# Reading a nanobody interface, swap by swap

The starting design is a 125-residue nanobody set against the BRCT domain of DNA ligase from Streptococcus pneumoniae.

Target: VADAALSGLTVVLTGKLERLKRSEAKSKLESLGAKVTGSISKKTDLVVVGADAGSKLQKAQELGIQVRDEAWLESL

Starting nanobody: EVQLVESGGGLVEAGGSLRLSCVASGLTVSTANMAWFRQVPGQEREFVSHISARLRLTYYADSVKGRFTISRDNAKNAMYLQMNELKPDDTAVYYCAATRRDDYIGRRESLFSFWGQGTQVTVSS

Folding the sequences together gives this model.
Amino acid sequence: VADAALSGLTVVLTGKLERLKRSEAKSKLESLGAKVTGSISKKTDLVVVGADAGSKLQKAQELGIQVRDEAWLESL
Amino acid sequence: EVQLVESGGGLVEAGGSLRLSCVASGLTVSTANMAWFRQVPGQEREFVSHISARLRLTYYADSVKGRFTISRDNAKNAMYLQMNELKPDDTAVYYCAATRRDDYIGRRESLFSFWGQGTQVTVSS
């Protein structure tokens, strides 16, 4: 079994994606070992943001959660 | 041969700060996945923090988020752990760990191939 790049991470996917369907983005994150959840909390390790993510981006910054975009996800 | 040497531990009062250093040889810190773990005698080794250069990701155990910061210095081939707002519960031997896998990020100690000998941190109340 190959080790996965995001194994052990809780990830929130938010905003509107430009290139991937949301279901495709979720499946890619899960295939890399991530647990994808619907809301940002203190347990969240990473937020992947699309367009119009404003208030959720602010919440990630307030909680000190690292943020990446769709291009980052596609580069994996 | 890979060697990881920790330093910077010591005795500090609660609320204080320490910076731990891990100097590597035989391994390039800028391209490696590196982590800090800690251990209290009689307990299992506990994950503290992880940094991945290629993935540009860091993460922290819930117990240290907002207080600890992991970083690296490529020129010195070193990794650091800045520990602020220290609590007695942070008392432990701190270990530097590394793996050559540059696409990996995770929390399990079994995923790291190289380990230092540890540095003691003691936080008094």
């Amino acid at each position: 079994v190959a080790d996965a790049a995001l194994s052990g991470l809780t990830v929130v996917l938010t905003g509107k994606l430009e290139r991937l369907k949301r279901s495709e983005a979720k499946s890619k994150l899960e295939s890399l070992g991530a647990k994808v959840t619907g809301s940002i909390s203190k347990k969240t390790d990473l937020v992947v943001v699309g367009a119009d993510a404003g208030s959720k981006l602010q919440k990630a910054q307030e909680l000190g959660i690292q943020v990446r975009d769709e291009a980052w996800l596609e580069s994996l | 041969e890979v060697q990881l040497v920790e330093s910077g531990g010591g005795l500090v009062e609660a609320g204080g700060s320490l910076r731990l250093s891990c100097v590597a040889s035989g391994l390039t810190v800028s391209t490696a996945n590196m982590a800090w773990f800690r251990q209290v005698p009689g307990q299992e080794r506990e994950f503290v923090s992880h940094i991945s250069a290629r993935l540009r990701l860091t993460y922290y155990a819930d117990s240290v988020k907002g207080r600890f910061t992991i970083s690296r210095d490529n020129a010195k081939n070193a990794m650091y752990l800045q520990m602020n707002e220290l609590k007695p519960d942070d008392t432990a031997v701190y270990y530097c760990a590394a793996t050559r896998r540059d696409d990996y990020i995770g929390r399990r100690e079994s995923l790291f191939s190289f380990w230092g000998q540890g540095t003691q941190v003691t936080v008094s109340s």

Structures and binding changes alike come from a model's computed assessment of each interface, and none is measured. Numbering runs sequentially along each chain, not by an antibody scheme. Residues belong to the nanobody unless marked as the target's.

CDR2 makes most of the initial contacts. L55 rests on target A5, L57 on target L46, Q66, R68 and W72, and Y59 on target L9. The backbone at L55, R56 and T58 hydrogen-bonds to target W72, R68 and Q66, respectively. Framework K65 forms a salt bridge with target D45, and CDR3's Y104 lies against target D3 and A4. This design is the running best until a mutant beats it.

## 1. What does L55F + R107I + L111K do?

Prediction: binding is reduced. F55 puts a ring where leucine meets target A5, while the CDR3 swaps replace residues that only graze target G8 and D3. The model cannot place this mutant reliably, so the cause stays open.

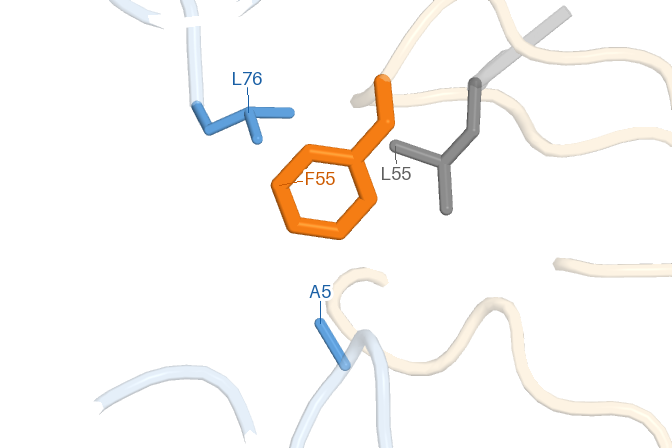
L55F beside target A5 and L76, with the old side chain gray, the new one orange and target residues blue. Only one of the repeated predictions is pictured each time, with dashes for its possible hydrogen bonds; a bond that most other predictions lack is treated as absent in the text.

## 2. How does L55V + R56N + R107A fare?

Prediction: reduced binding. All three side chains shrink. N56 removes a positive charge near target R68, which might seem helpful, but the combination yields no dependable pose.

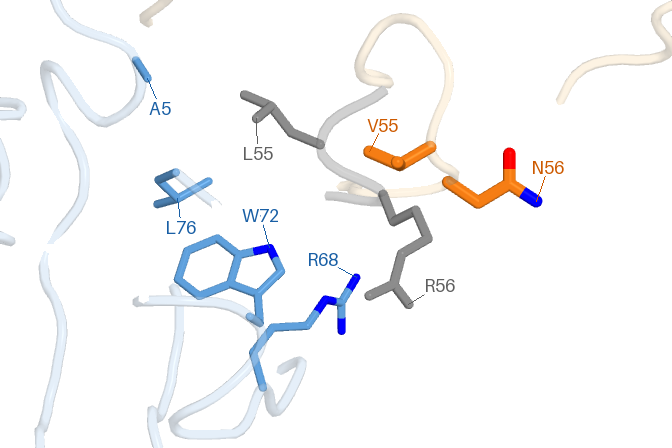
L55V + R56N laid onto the earlier pose, near target A5, R68, W72 and L76.

## 3. What follows from L57R + T58V + Y59L?

Prediction: binding is greatly reduced. The pose is uncertain, but R57 is a plausible culprit, bringing charge into a largely hydrophobic contact beside the target's positive R68.

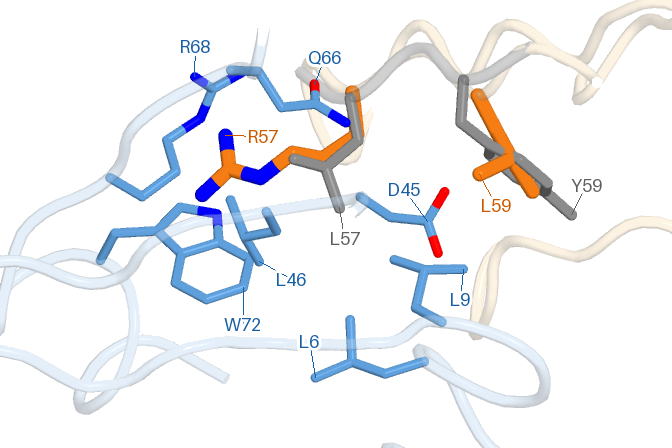
L57R + Y59L laid onto the earlier pose, near target L9, L46, Q66, R68 and W72.

## 4. What about R56W + Y59F + R107H?

Prediction: this mutant's binding is reduced. W56 adds bulk near target R68, F59 drops a hydroxyl near target L9, and H107 shortens a peripheral side chain. No trustworthy pose emerges to separate their effects.

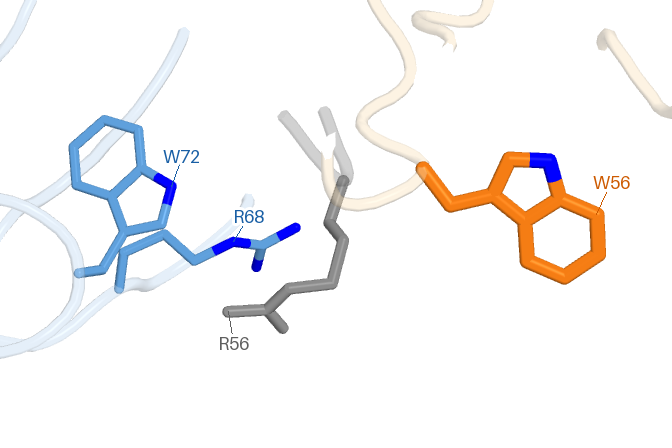
R56W beside target R68 and W72.

## 5. How does T58H + Y59V + D102Q compare?

Prediction: binding is greatly improved. H58 keeps the backbone hydrogen bond to target Q66 and adds a side-chain bond and packing there, as suits a flat, polar ring. The compact V59 still meets target L9 and also packs against target D45.

In CDR3, position 102 has no lasting contact either way, while R101 gains a hydrogen bond to the backbone of target D3. The CDR2 pair probably matters most, though no swap is isolated. This mutant becomes the running best.

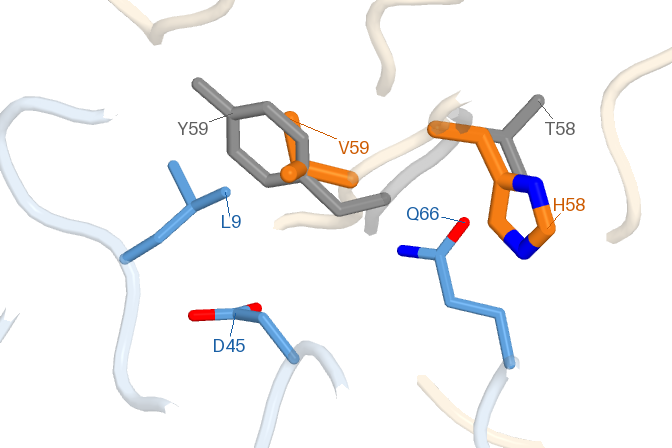
Y59V + T58H with target L9, D45 and Q66.

## 6. What does N33S + D103T + Y104S change?

Prediction: improved binding. Y104 packs on target D3, whereas S104 packs on target D3 and A5 and hydrogen-bonds to the backbone of target A4. A small polar residue may let CDR3 settle closer, and I105 now reaches target L6.

T103 sheds a negative charge and brushes this acidic stretch, while CDR1 position 33 stays out of contact. Some contacts disappear, including R101's new bond, yet all three swaps carry forward into the running best.

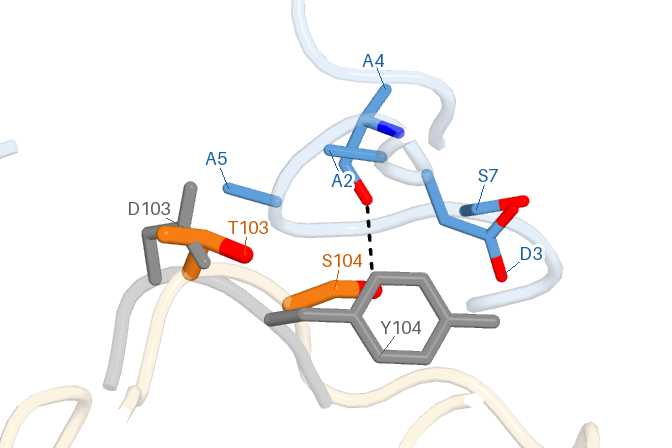
Y104S + D103T along target D3, A4, A5 and S7.

## 7. What happens with R101T + G106S + R108K?

Prediction: binding is reduced. K108 preserves arginine's salt bridge with target D3, and position 101 has no stable contact before or after. However, S104 loses its bond to target A4, perhaps because replacing flexible G106 reshapes CDR3.

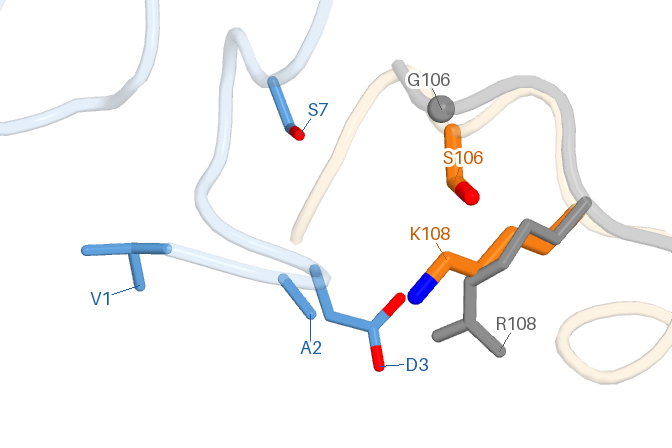
R108K + G106S near target D3 and S7.

## 8. Where does R56L + H58T + V59Y lead?

Prediction: to greatly reduced binding. L56 keeps the backbone bond to target R68. The other swaps restore starting residues, and T58 gives up histidine's packing and extra bond with target Q66. Y59's added contacts with target G8 evidently do not compensate, which supports the value of the H58 and V59 pair.

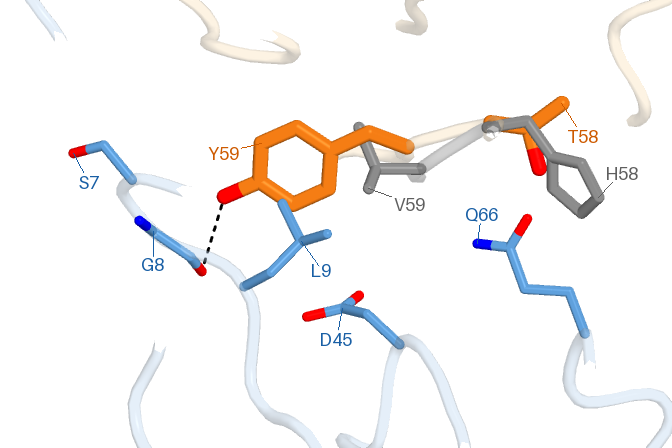
V59Y + H58T with target G8, L9, D45 and Q66.

## 9. What is the effect of L55M + S104P + I105L?

Prediction: binding is sharply reduced. M55 retains the backbone bond to target W72. P104 still packs but, having neither a hydroxyl nor a backbone NH, loses the bond to target A4. L105 shifts its packing from target L6 to L9. Both CDR3 changes may loosen the fit.

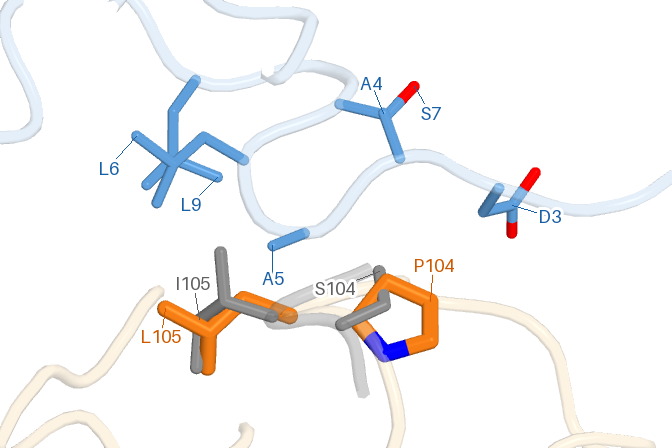
S104P + I105L along target D3, A4, A5, L6 and L9.

## 10. How does I105F + R107T + R108V perform?

Prediction: greatly reduced binding. In the running best, R107 and R108 form salt bridges with target D45 and D3, which neutral replacements cannot do. F105 also enlarges the side chain facing target L6. These explanations are tentative, since the mutant has no reliable pose.

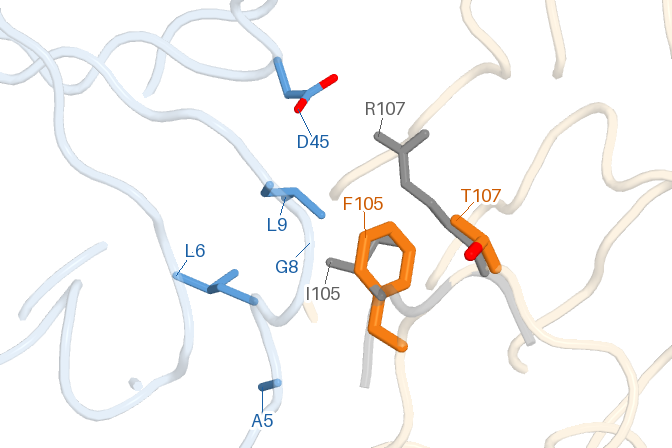
I105F + R107T near target A5, L6, L9 and D45.

## 11. And R56I + R107G + L111Q?

Prediction: binding is again greatly reduced. I56 puts a branched side chain near target R68, G107 removes a partner for target D45, and Q111 replaces the leucine lying against target D3. The model settles on no convincing arrangement.

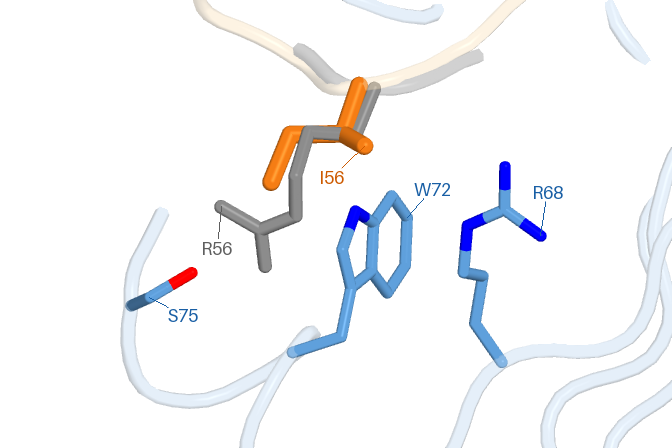
R56I near target R68, W72 and S75.

## 12. What comes of H58I + R101M + S104P?

Prediction: a large reduction in binding. I58 keeps only the backbone bond to target Q66, and P104 again lacks the bond to target A4. M101, like the arginine before it, makes no steady contact. The two lost hydrogen bonds probably outweigh gains elsewhere, such as R56 reaching target S75.

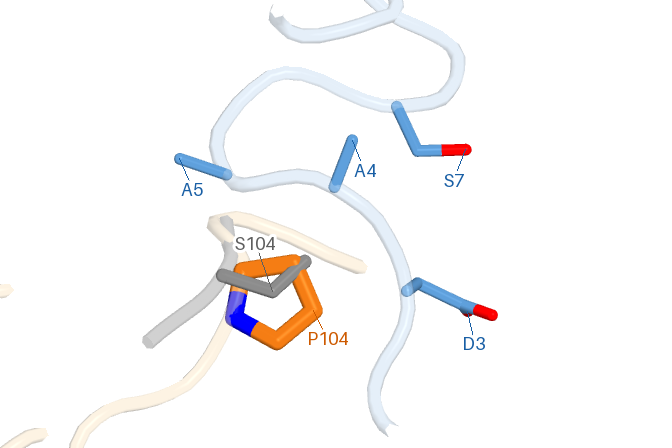
S104P beside target D3, A4, A5 and S7.

## 13. How does R56L + I105L + L111S turn out?

Prediction: binding is greatly reduced. L56 holds its backbone bond, but L105 trades target L6 for L9 and loses the backbone pairing with target A5. S111 no longer touches target D3, and S104's hydrogen bond goes too. Extra CDR2 packing seems unable to offset a weaker CDR3 grip.

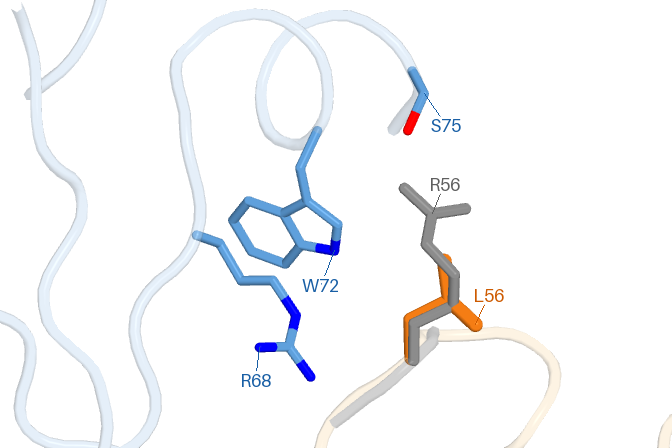
R56L near target R68, W72 and S75.

## 14. What does R56L + S104D + I105V bring?

Prediction: strongly reduced binding. Alongside the leucine in CDR2, D104 puts negative charge near target D3, and V105 offers less reach toward target L6. Repulsion and poorer packing are plausible, but the pose is too uncertain to show either.

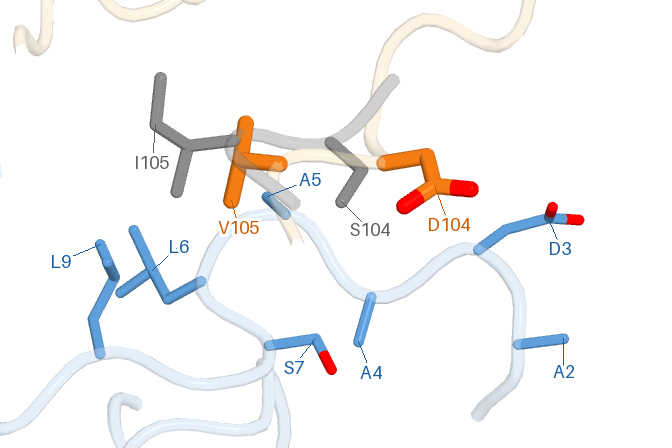
I105V + S104D near target D3, A4, A5 and L6.

## 15. What results from G106D + R107K + L111D?

Prediction: binding is greatly reduced. K107 stays positive yet loses the salt bridge with target D45, merely skimming target G8 and L9. Both aspartates lose their predecessors' contact with target D3, possibly through repulsion. The side-chain bond from H58 to target Q66 and S104's bond to target A4 also vanish.

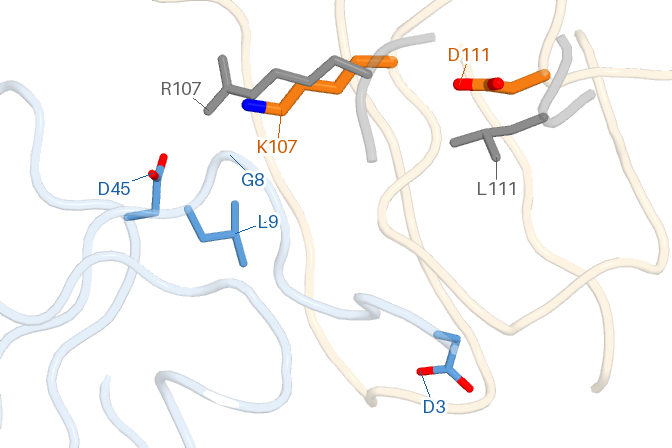
R107K + L111D near target D3, G8, L9 and D45.

## 16. How does L55Y + R100V + S113D fare?

Prediction: binding is improved. Y55 keeps the backbone bond to target W72 and packs on target A5, a contact L55 no longer makes in the running best. L57 gains packing on target L9 and Q66.

CDR3 positions 100 and 113 have no lasting target contact before or after. Tyrosine's broad ring is the most direct explanation, though indirect effects remain possible. All three swaps are kept.

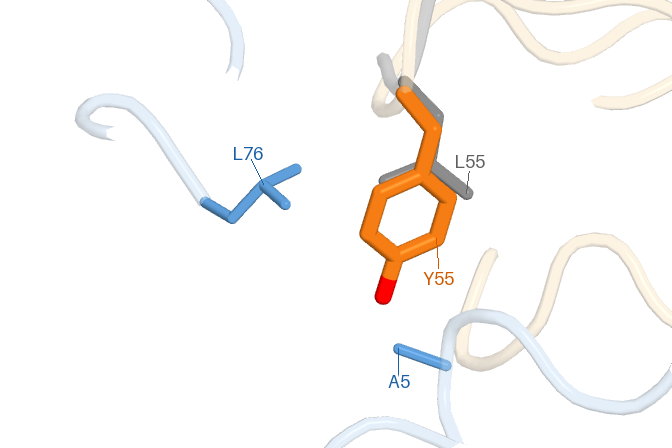
L55Y beside target A5 and L76.

## The resulting design

Mutant 16 is the overall best. It also carries the swaps from mutants 5 and 6, and has a confidently modelled interface and greatly improved predicted binding over the start.

Final nanobody: EVQLVESGGGLVEAGGSLRLSCVASGLTVSTASMAWFRQVPGQEREFVSHISARYRLHVYADSVKGRFTISRDNAKNAMYLQMNELKPDDTAVYYCAATVRQTSIGRRESLFDFWGQGTQVTVSS

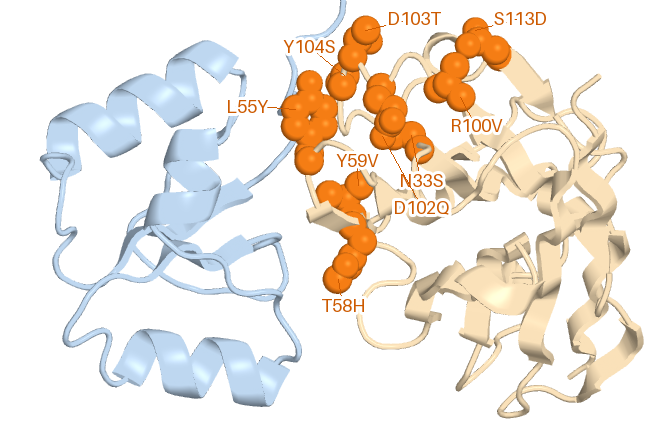
The whole final complex, with the target pale blue, the nanobody pale orange and side chains that differ from the start as orange spheres.

## What this target wants

In CDR2, the predictions favor tyrosine at 55 against target A5, hydrophobic L57 among target L9, L46, Q66 and W72, and a polar ring at 58 for target Q66, paired with compact V59. R56 ends up hydrogen-bonded to target S75, and every mutant replacing it fares worse.

In CDR3, they favor small, hydrogen-bonding S104 and branched I105 along the target's D3 to L6 loop, followed by flexible G106, with L111 against target D3. Charges are complementary: R107 and framework K65 meet target D45, R108 meets target D3, and framework D62 meets target K43.

The predictions discourage charge at 57, proline at 104, acidic residues at 104, 106 or 111, and replacing I105 or R107, even with close relatives. Because every mutant combines swaps, each single-position preference remains an inference.